# Nanobody substitutions at the interface with a YdhG-like domain

The starting design was a 118-residue nanobody (VHH) set against several strands and neighbouring loops of a YdhG-like domain-containing protein from Micrococcales. All structures and binding outcomes described here were predicted computationally, and none was measured.

Target sequence: MAPANQVSIADIMTALDAQTAEQVQLLRDIIGSLDADLIEHVKWNAPSYVLDGEDRITMNLRNKEGVVKLVLHMGATRPEEKKGAPVLADDEGLVAWASDIRGLIAFADAHDIRAKEPALRRVLVGWLAIDHRAPGS

Starting nanobody: EVQLVESGGGLVQPGGSLTLSCAASGSSISDSILAWYRQAPGKKRELVAGINSFLLPNYADSVKGRFTISRDNAKNSVYLQMNSLRAEDTAVYYCAVGDQEILSFEHWGQGTLVTVSS

Predicted starting complex, target first:
Amino acid sequence: MAPANQVSIADIMTALDAQTAEQVQLLRDIIGSLDADLIEHVKWNAPSYVLDGEDRITMNLRNKEGVVKLVLHMGATRPEEKKGAPVLADDEGLVAWASDIRGLIAFADAHDIRAKEPALRRVLVGWLAIDHRAPGS
Amino acid sequence: EVQLVESGGGLVQPGGSLTLSCAASGSSISDSILAWYRQAPGKKRELVAGINSFLLPNYADSVKGRFTISRDNAKNSVYLQMNSLRAEDTAVYYCAVGDQEILSFEHWGQGTLVTVSS
Repeated sequence: MAPANQVSIADIMTALDAQTAEQVQLLRDIIGSLDADLIEHVKWNAPSYVLDGEDRITMNLRNKEGVVKLVLHMGATRPEEKKGAPVLADDEGLVAWASDIRGLIAFADAHDIRAKEPALRRVLVGWLAIDHRAPGS
Repeated sequence: EVQLVESGGGLVQPGGSLTLSCAASGSSISDSILAWYRQAPGKKRELVAGINSFLLPNYADSVKGRFTISRDNAKNSVYLQMNSLRAEDTAVYYCAVGDQEILSFEHWGQGTLVTVSS
């Protein structure tokens, strides 16, 4: 067994069942094509995406609902306002917000990802355009 | 309502070892994501190690191979074994308990100081 701290994206993909792996790969392809300066790495045993030194999108592959989710977040340095309005003005109805800067997007299956893809791309572009360091600086 | 108390910090020479412990009370941590964060003076607080309710660990690159996180749900506790300590590991270490679904940490301990110095 490889040391836990050497898990790669490939290791994660190999461990997934076929349907989950398809969903994860579709999302990786969408996120990777956004023409943003994202760095993909492993965090929380899943693909996670860094912009300007902070993880902004992290996949949640193990959860009670048994579905693939994206966690939108802005790292540890920006305070969250649980009762605050989301900083992303137009989420096209895709995001279940837990705070002003933390939310979930859930997908039922690969078909759902494909159906949501145009809106998802717009939401993620808008999300990544928000500077995680800016408003409360 | 969870209360977290860290212990095990102290002064140690480079290359030495420490074990940090965090005891939770008030609620069970069995379904929670658990983590150790650290903050050095003048620096941002950073994730050191985490462990989810499925016992899958997650480590910062700077500590991989040297630190091991573990949890004992029966004792409502989380631990950090720190080996091969370096000067840059000097920081206040915080235990955190969070929601595994949204990867958000709601409860934090008061911290325990680790100083690595000759």

Residues are numbered sequentially along each chain, not by an antibody scheme, and belong to the binder unless marked as the target's.

The nanobody surrounded target W44 with I33 from CDR1, L47 from the framework, N58 from CDR2, and L103 and F105 from CDR3. The backbone of CDR3 formed hydrogen bonds with target N60 and R102, while E101 and E106 made salt bridges to target K69 and K82, respectively. In CDR2, F54 rested against target R62 and L56 against target N45. This design served as the first baseline, meaning the best design so far, from which each mutant was made and against which it was judged.

## CDR1 and target W44

I33W, in CDR1, scored below the baseline. Both isoleucine and tryptophan lay against target W44, so the much larger side chain found no new partner. It may have been harder to fit among the other residues around that ring.

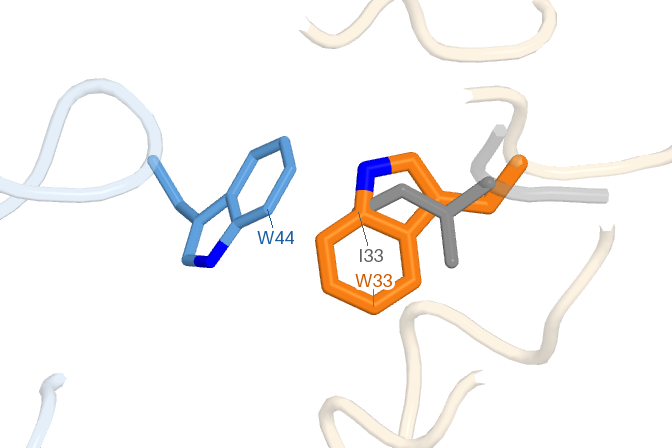
Binder substitution I33W beside target W44, with the old side chain in gray, the new one in orange and the target in blue. Here and below, any dashes link polar atoms that lie close in one sampled model; some don't hold up in repeat predictions, and the text doesn't count them.

The CDR1 pair I33M and L34N left the modelled interaction about as strong as before and was not kept. Methionine, flexible and nonpolar, preserved the contact with target W44, which position 34 only grazed as either residue. Elsewhere, P57 lost its backbone hydrogen bond to target N45 and L103 lost contact with target W44, at no evident net cost.

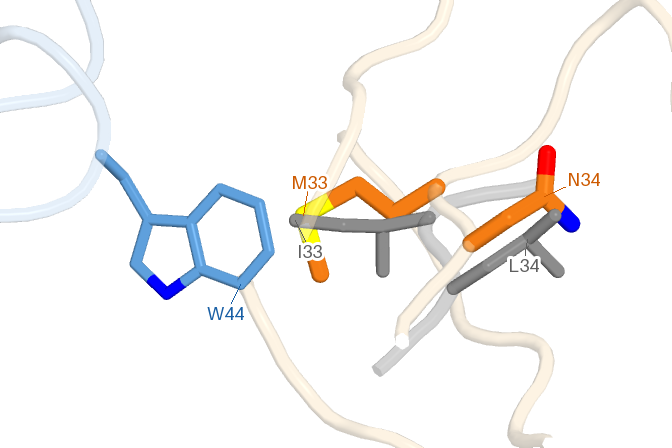
Binder substitutions I33M and L34N with target W44.

A mutant combining I33F with L56S in CDR2 was predicted to bind worse. Phenylalanine still met target W44, but the short serine hardly reached target N45, where leucine had rested. Either substitution could have been responsible, although the result agreed with I33W in suggesting that an aromatic ring suited position 33 poorly.

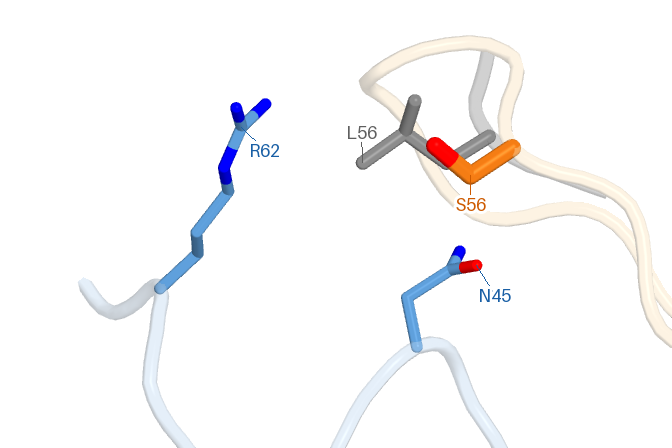
Binder substitution L56S with target N45 and R62.

## CDR3 along the target strands and lysines

Y59M in CDR2 and E106Y in CDR3 together scored level with the baseline, which remained the starting design. Position 59 lost a marginal contact with target N5. Tyrosine at 106 gave up the salt bridge to target K82 and found no stable partner. New contacts of F105 with target A76 and of W108 with target T77 may have offset that loss.

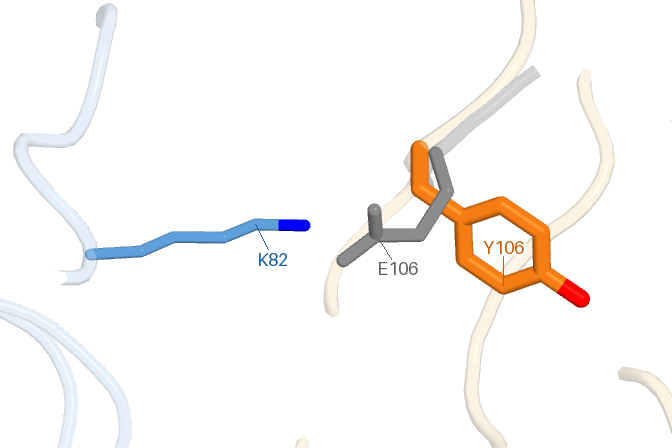
Binder substitution E106Y with target K82.

E101D and L103F, both in CDR3, were favored by the calculation and became part of the baseline. The shorter aspartate kept the backbone hydrogen bond to target N60 and the salt bridge to target K69, though it sat near the like charge of target E65. Phenylalanine retained leucine's contacts with target W44, T58 and V71 and also reached target N60.

Position 103 lost its backbone hydrogen bond to target R102, and I102 lost contact with target A98. Fuller coverage of the strand surface by the broad ring plausibly outweighed these losses, but neither substitution was tested alone.

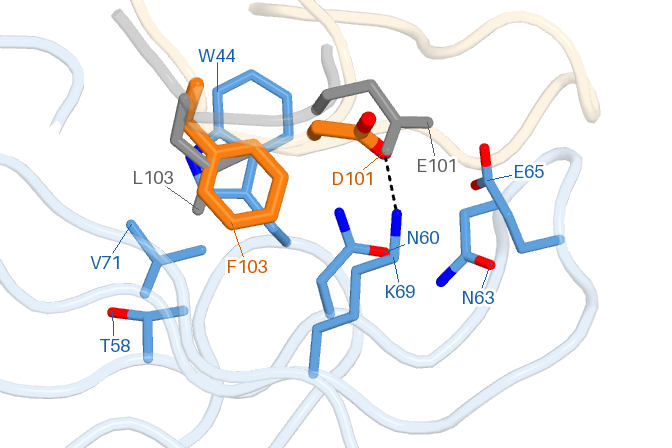
Binder substitutions E101D and L103F among target W44, T58, N60, E65, K69 and V71.

## CDR2 around target W44 and N45

With G50E in CDR2, the modelled interaction became far weaker. Glycine had only brushed target W44, and the mutant could not be placed reliably on the target. A likely explanation is that glycine left room for the tryptophan, whereas glutamate brought both bulk and charge into that space.

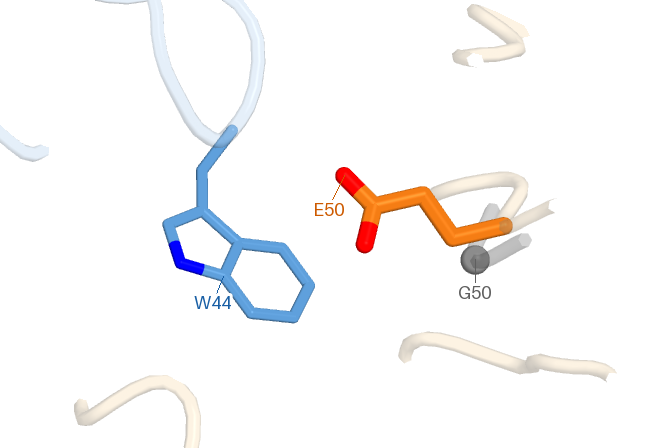
Binder substitution G50E with target W44.

L56I made no appreciable difference to predicted binding and was not carried forward. In this baseline, the CDR2 leucine leaned on target R62, while its branched isomer also touched target W44 and N45. F54 gained contact with target K64, but P57 lost its backbone hydrogen bond to target N45 and F105 came away from target W44. The gains and losses appeared to cancel.

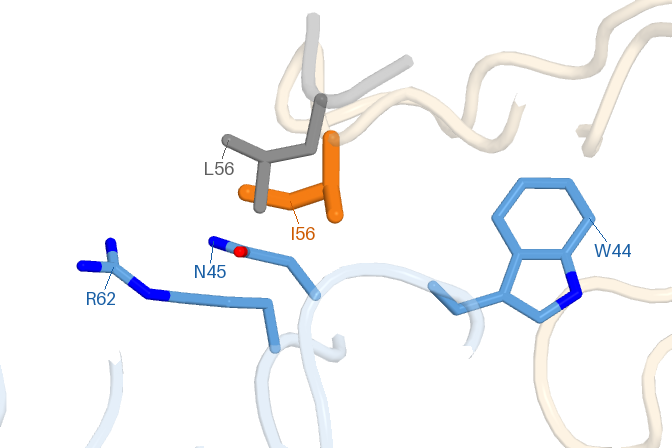
Binder substitution L56I with target W44, N45 and R62.

G50R paired with E106S scored far below the baseline. The model found no dependable arrangement for the complex, so the new contacts could not be read. Serine removed the charge that had paired with target K82, but that salt bridge had been expendable in the mutant containing E106Y. Crowding of target W44 by a long arginine in place of glycine was therefore the likelier cause.

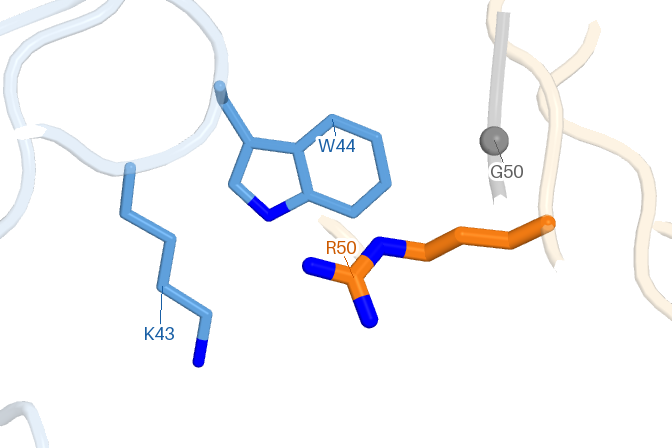
Binder substitution G50R with target K43 and W44.

The mutant carrying D31I in CDR1 and N58R in CDR2 was much less likely to bind, by the model. In the baseline, D31 had formed a salt bridge with target K64, and N58 had lain against target W44 while hydrogen bonding to its backbone. Isoleucine could not supply the charge, and arginine was probably too long to reproduce asparagine's fit. The mutant's position on the target was uncertain, and the two effects could not be separated.

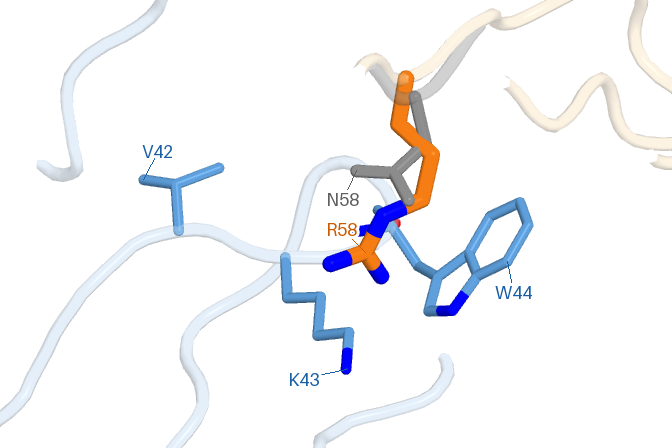
Binder substitution N58R, laid onto the earlier design's pose, with target V42, K43 and W44.

## CDR3 beside target R102

For S104A in CDR3, the calculation showed no clear preference, and serine was retained. Alanine touched target R102 as serine had, suggesting that the hydroxyl group contributed little.

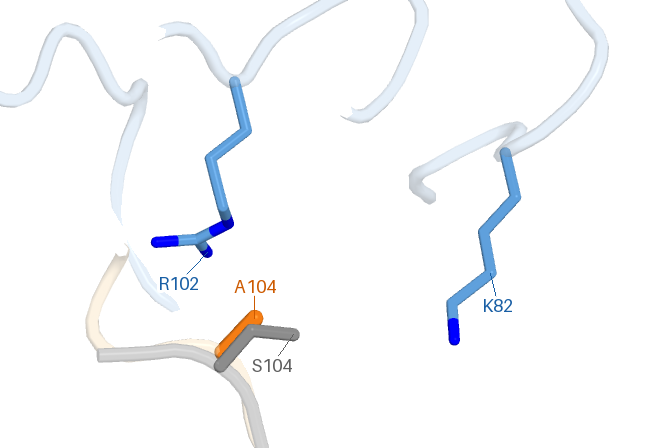
Binder substitution S104A with target K82 and R102.

Y59R in CDR2 with I102L in CDR3 was predicted to bind about as well as the baseline, which stayed unchanged. Neither tyrosine nor arginine at 59 engaged the target consistently. Leucine at 102 kept the backbone hydrogen bond to target R102 and the contacts with target R102 and L104, and it added target A98. Either aliphatic isomer seemed able to fill this site.

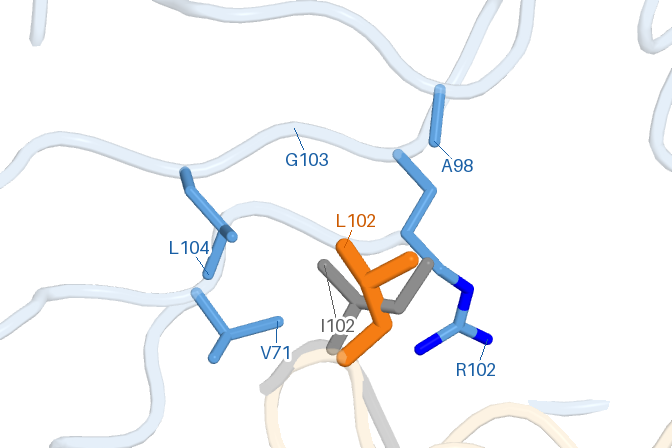
Binder substitution I102L with target V71, A98, R102 and L104.

## CDR2 at the target R62 loop, and the flank of CDR3

The neighbouring CDR2 substitutions L56V and P57K scored above the baseline, and both were carried forward. Valine kept the contact with target R62 and added target W44. Lysine lost proline's backbone hydrogen bond to target N45 and only skimmed target W44 and N45, while F105 lost contact with target W44.

Removing the rigid proline may have let the compact valine settle more comfortably. However, L56I had shifted the contacts similarly without a benefit, so the contacts did not fully explain the gain or assign it to either substitution.

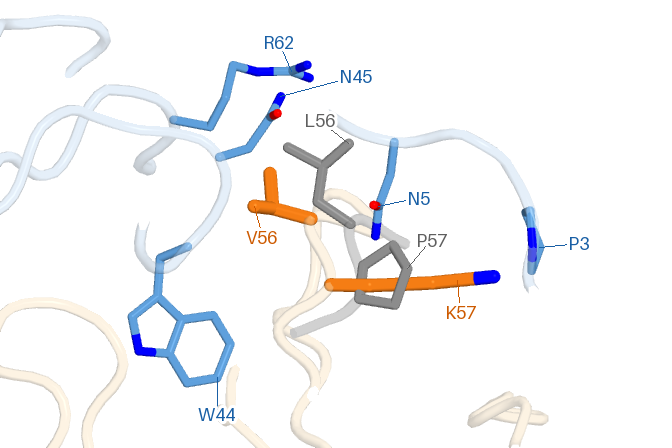
Binder substitutions L56V and P57K with target W44, N45 and R62.

G50Y together with V56N, both in CDR2, was strongly disfavored by the calculation. No well-defined binding mode emerged. Polar asparagine replaced a nonpolar side chain that had touched target W44 and R62, and tyrosine put a large ring where glycine had just reached target W44. Acidic, basic and aromatic residues at 50 had now all accompanied large losses, pointing to lack of space as the shared problem.

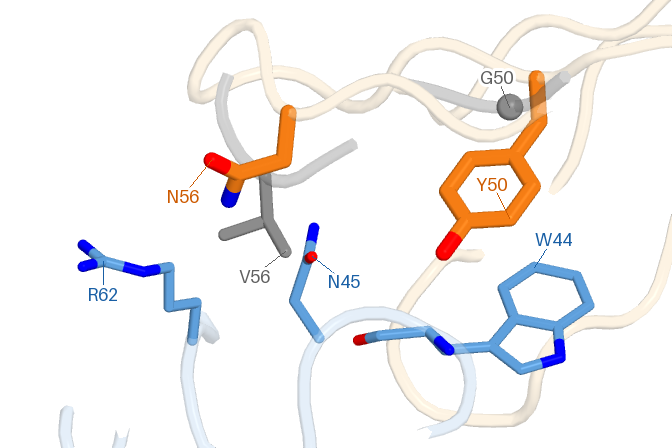
Binder substitutions V56N and G50Y with target W44, N45 and R62.

Combining F54Y in CDR2 with S104R in CDR3 weakened the modelled interaction. Phenylalanine had lain along target R62, N63 and K64. Tyrosine stayed against target R62 and N63 and hydrogen bonded to the backbone of target N63 and K64.

Arginine at 104 kept the contact with target R102 and gained a salt bridge to target E80 and a hydrogen bond to the backbone of target A98. It also brought positive charge close to target K82 and R102, and E106 lost its salt bridge to target K82. Repulsion may have outweighed the new polar bonds, although the tyrosine could also have contributed.

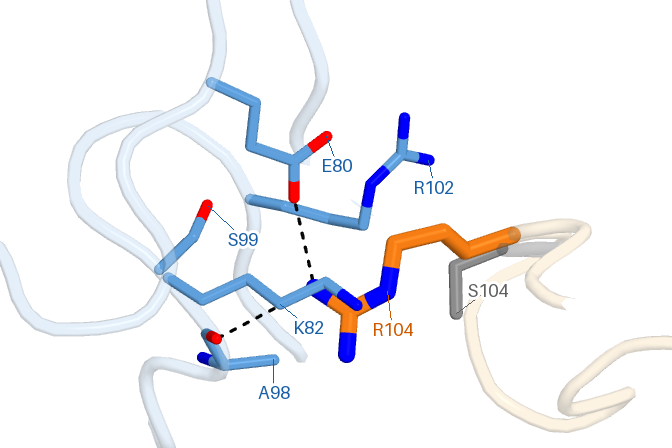
Binder substitution S104R with target E80, K82, A98 and R102.

N52T, alone in CDR2, was predicted to bind better and gave the new baseline. Asparagine had hydrogen bonded to the backbone of target R62, whereas threonine sat against target W44. Its small, branched side chain probably improved the nonpolar lining around the tryptophan enough to repay the lost hydrogen bond.

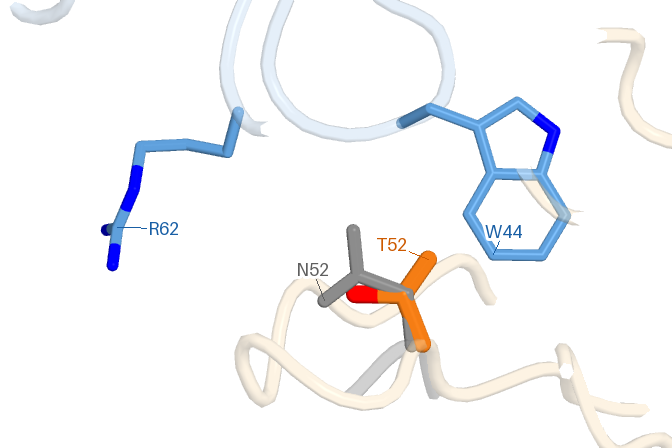
Binder substitution N52T with target W44 and R62.

F54Q scored far below this baseline. The CDR2 phenylalanine had spanned target R62, N63 and K64, but glutamine held on to target R62 alone. D31 gained contact and a salt bridge with target K64 without rescuing the mutant. This target loop appeared to need a broad, flat surface that a flexible polar side chain could not offer.

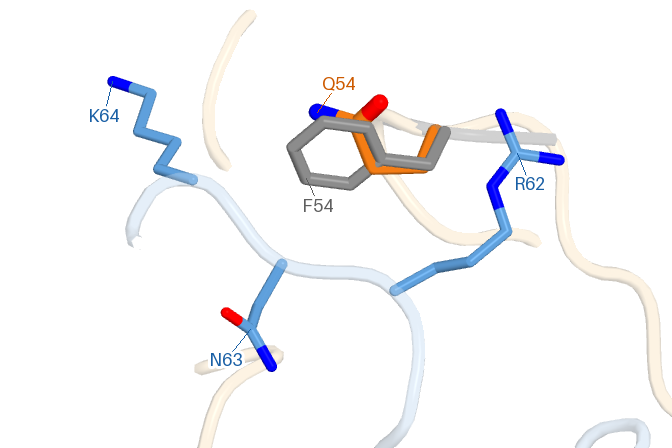
Binder substitution F54Q with target R62, N63 and K64.

V56W in CDR2 and S104W in CDR3 made binding much less likely, by the model. Tryptophan at 56 kept target R62 but exchanged target W44 for target N45 and L61. Tryptophan at 104 spread beyond target R102 to target E80, K82 and S99. Meanwhile, F54 lost contact with target K64, and N58 lost its hydrogen bond to the backbone of target W44. One or both bulky rings may have displaced interactions worth more than those they added.

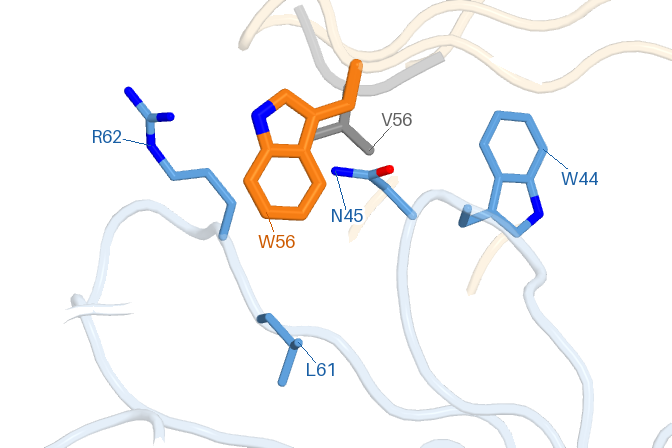
Binder substitution V56W with target W44, N45, L61 and R62.

## The whole interface

The best design carried N52T, L56V, P57K, E101D and L103F. It was predicted to bind far better than the starting nanobody, and its interface was modelled with confidence.

Final nanobody: EVQLVESGGGLVQPGGSLTLSCAASGSSISDSILAWYRQAPGKKRELVAGITSFLVKNYADSVKGRFTISRDNAKNSVYLQMNSLRAEDTAVYYCAVGDQDIFSFEHWGQGTLVTVSS

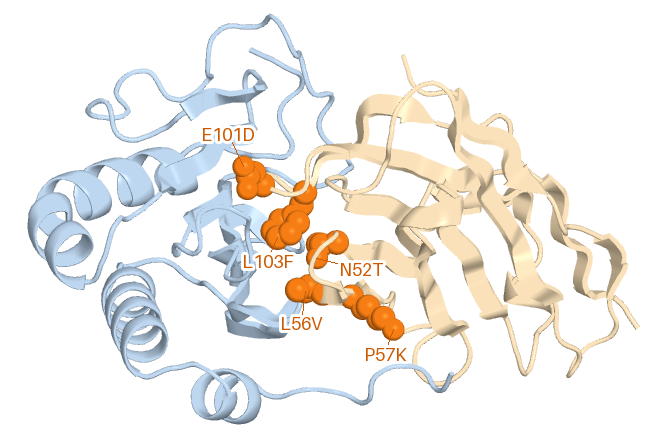
The final complex, with the target in pale blue, the binder in pale orange and the side chains that differ from the start as orange spheres.

The predictions favored a close but uncrowded enclosure of target W44: a nonaromatic, nonpolar residue at 33, glycine at 50, threonine at 52, a compact aliphatic residue at 56 (best as valine alongside K57), and asparagine at 58 bonding to the target backbone. Beside it, they favored phenylalanine at 54 across the target loop from R62 to K64.

In CDR3, the preferred arrangement kept backbone hydrogen bonds to target N60 and R102. It had an acidic residue at 101 facing target K69, isoleucine or leucine at 102, phenylalanine at 103 (tested together with D101), and a small residue at 104. Position 59 and the salt bridge from 106 appeared less critical.

The calculations argued most strongly against adding a side chain at 50 or replacing the ring at 54 with glutamine, and they also disfavored aromatic residues at 33. On the less direct evidence of paired substitutions, they discouraged polar or very large residues at 56, bulky or positive ones at 104, and the combination of D31I with N58R.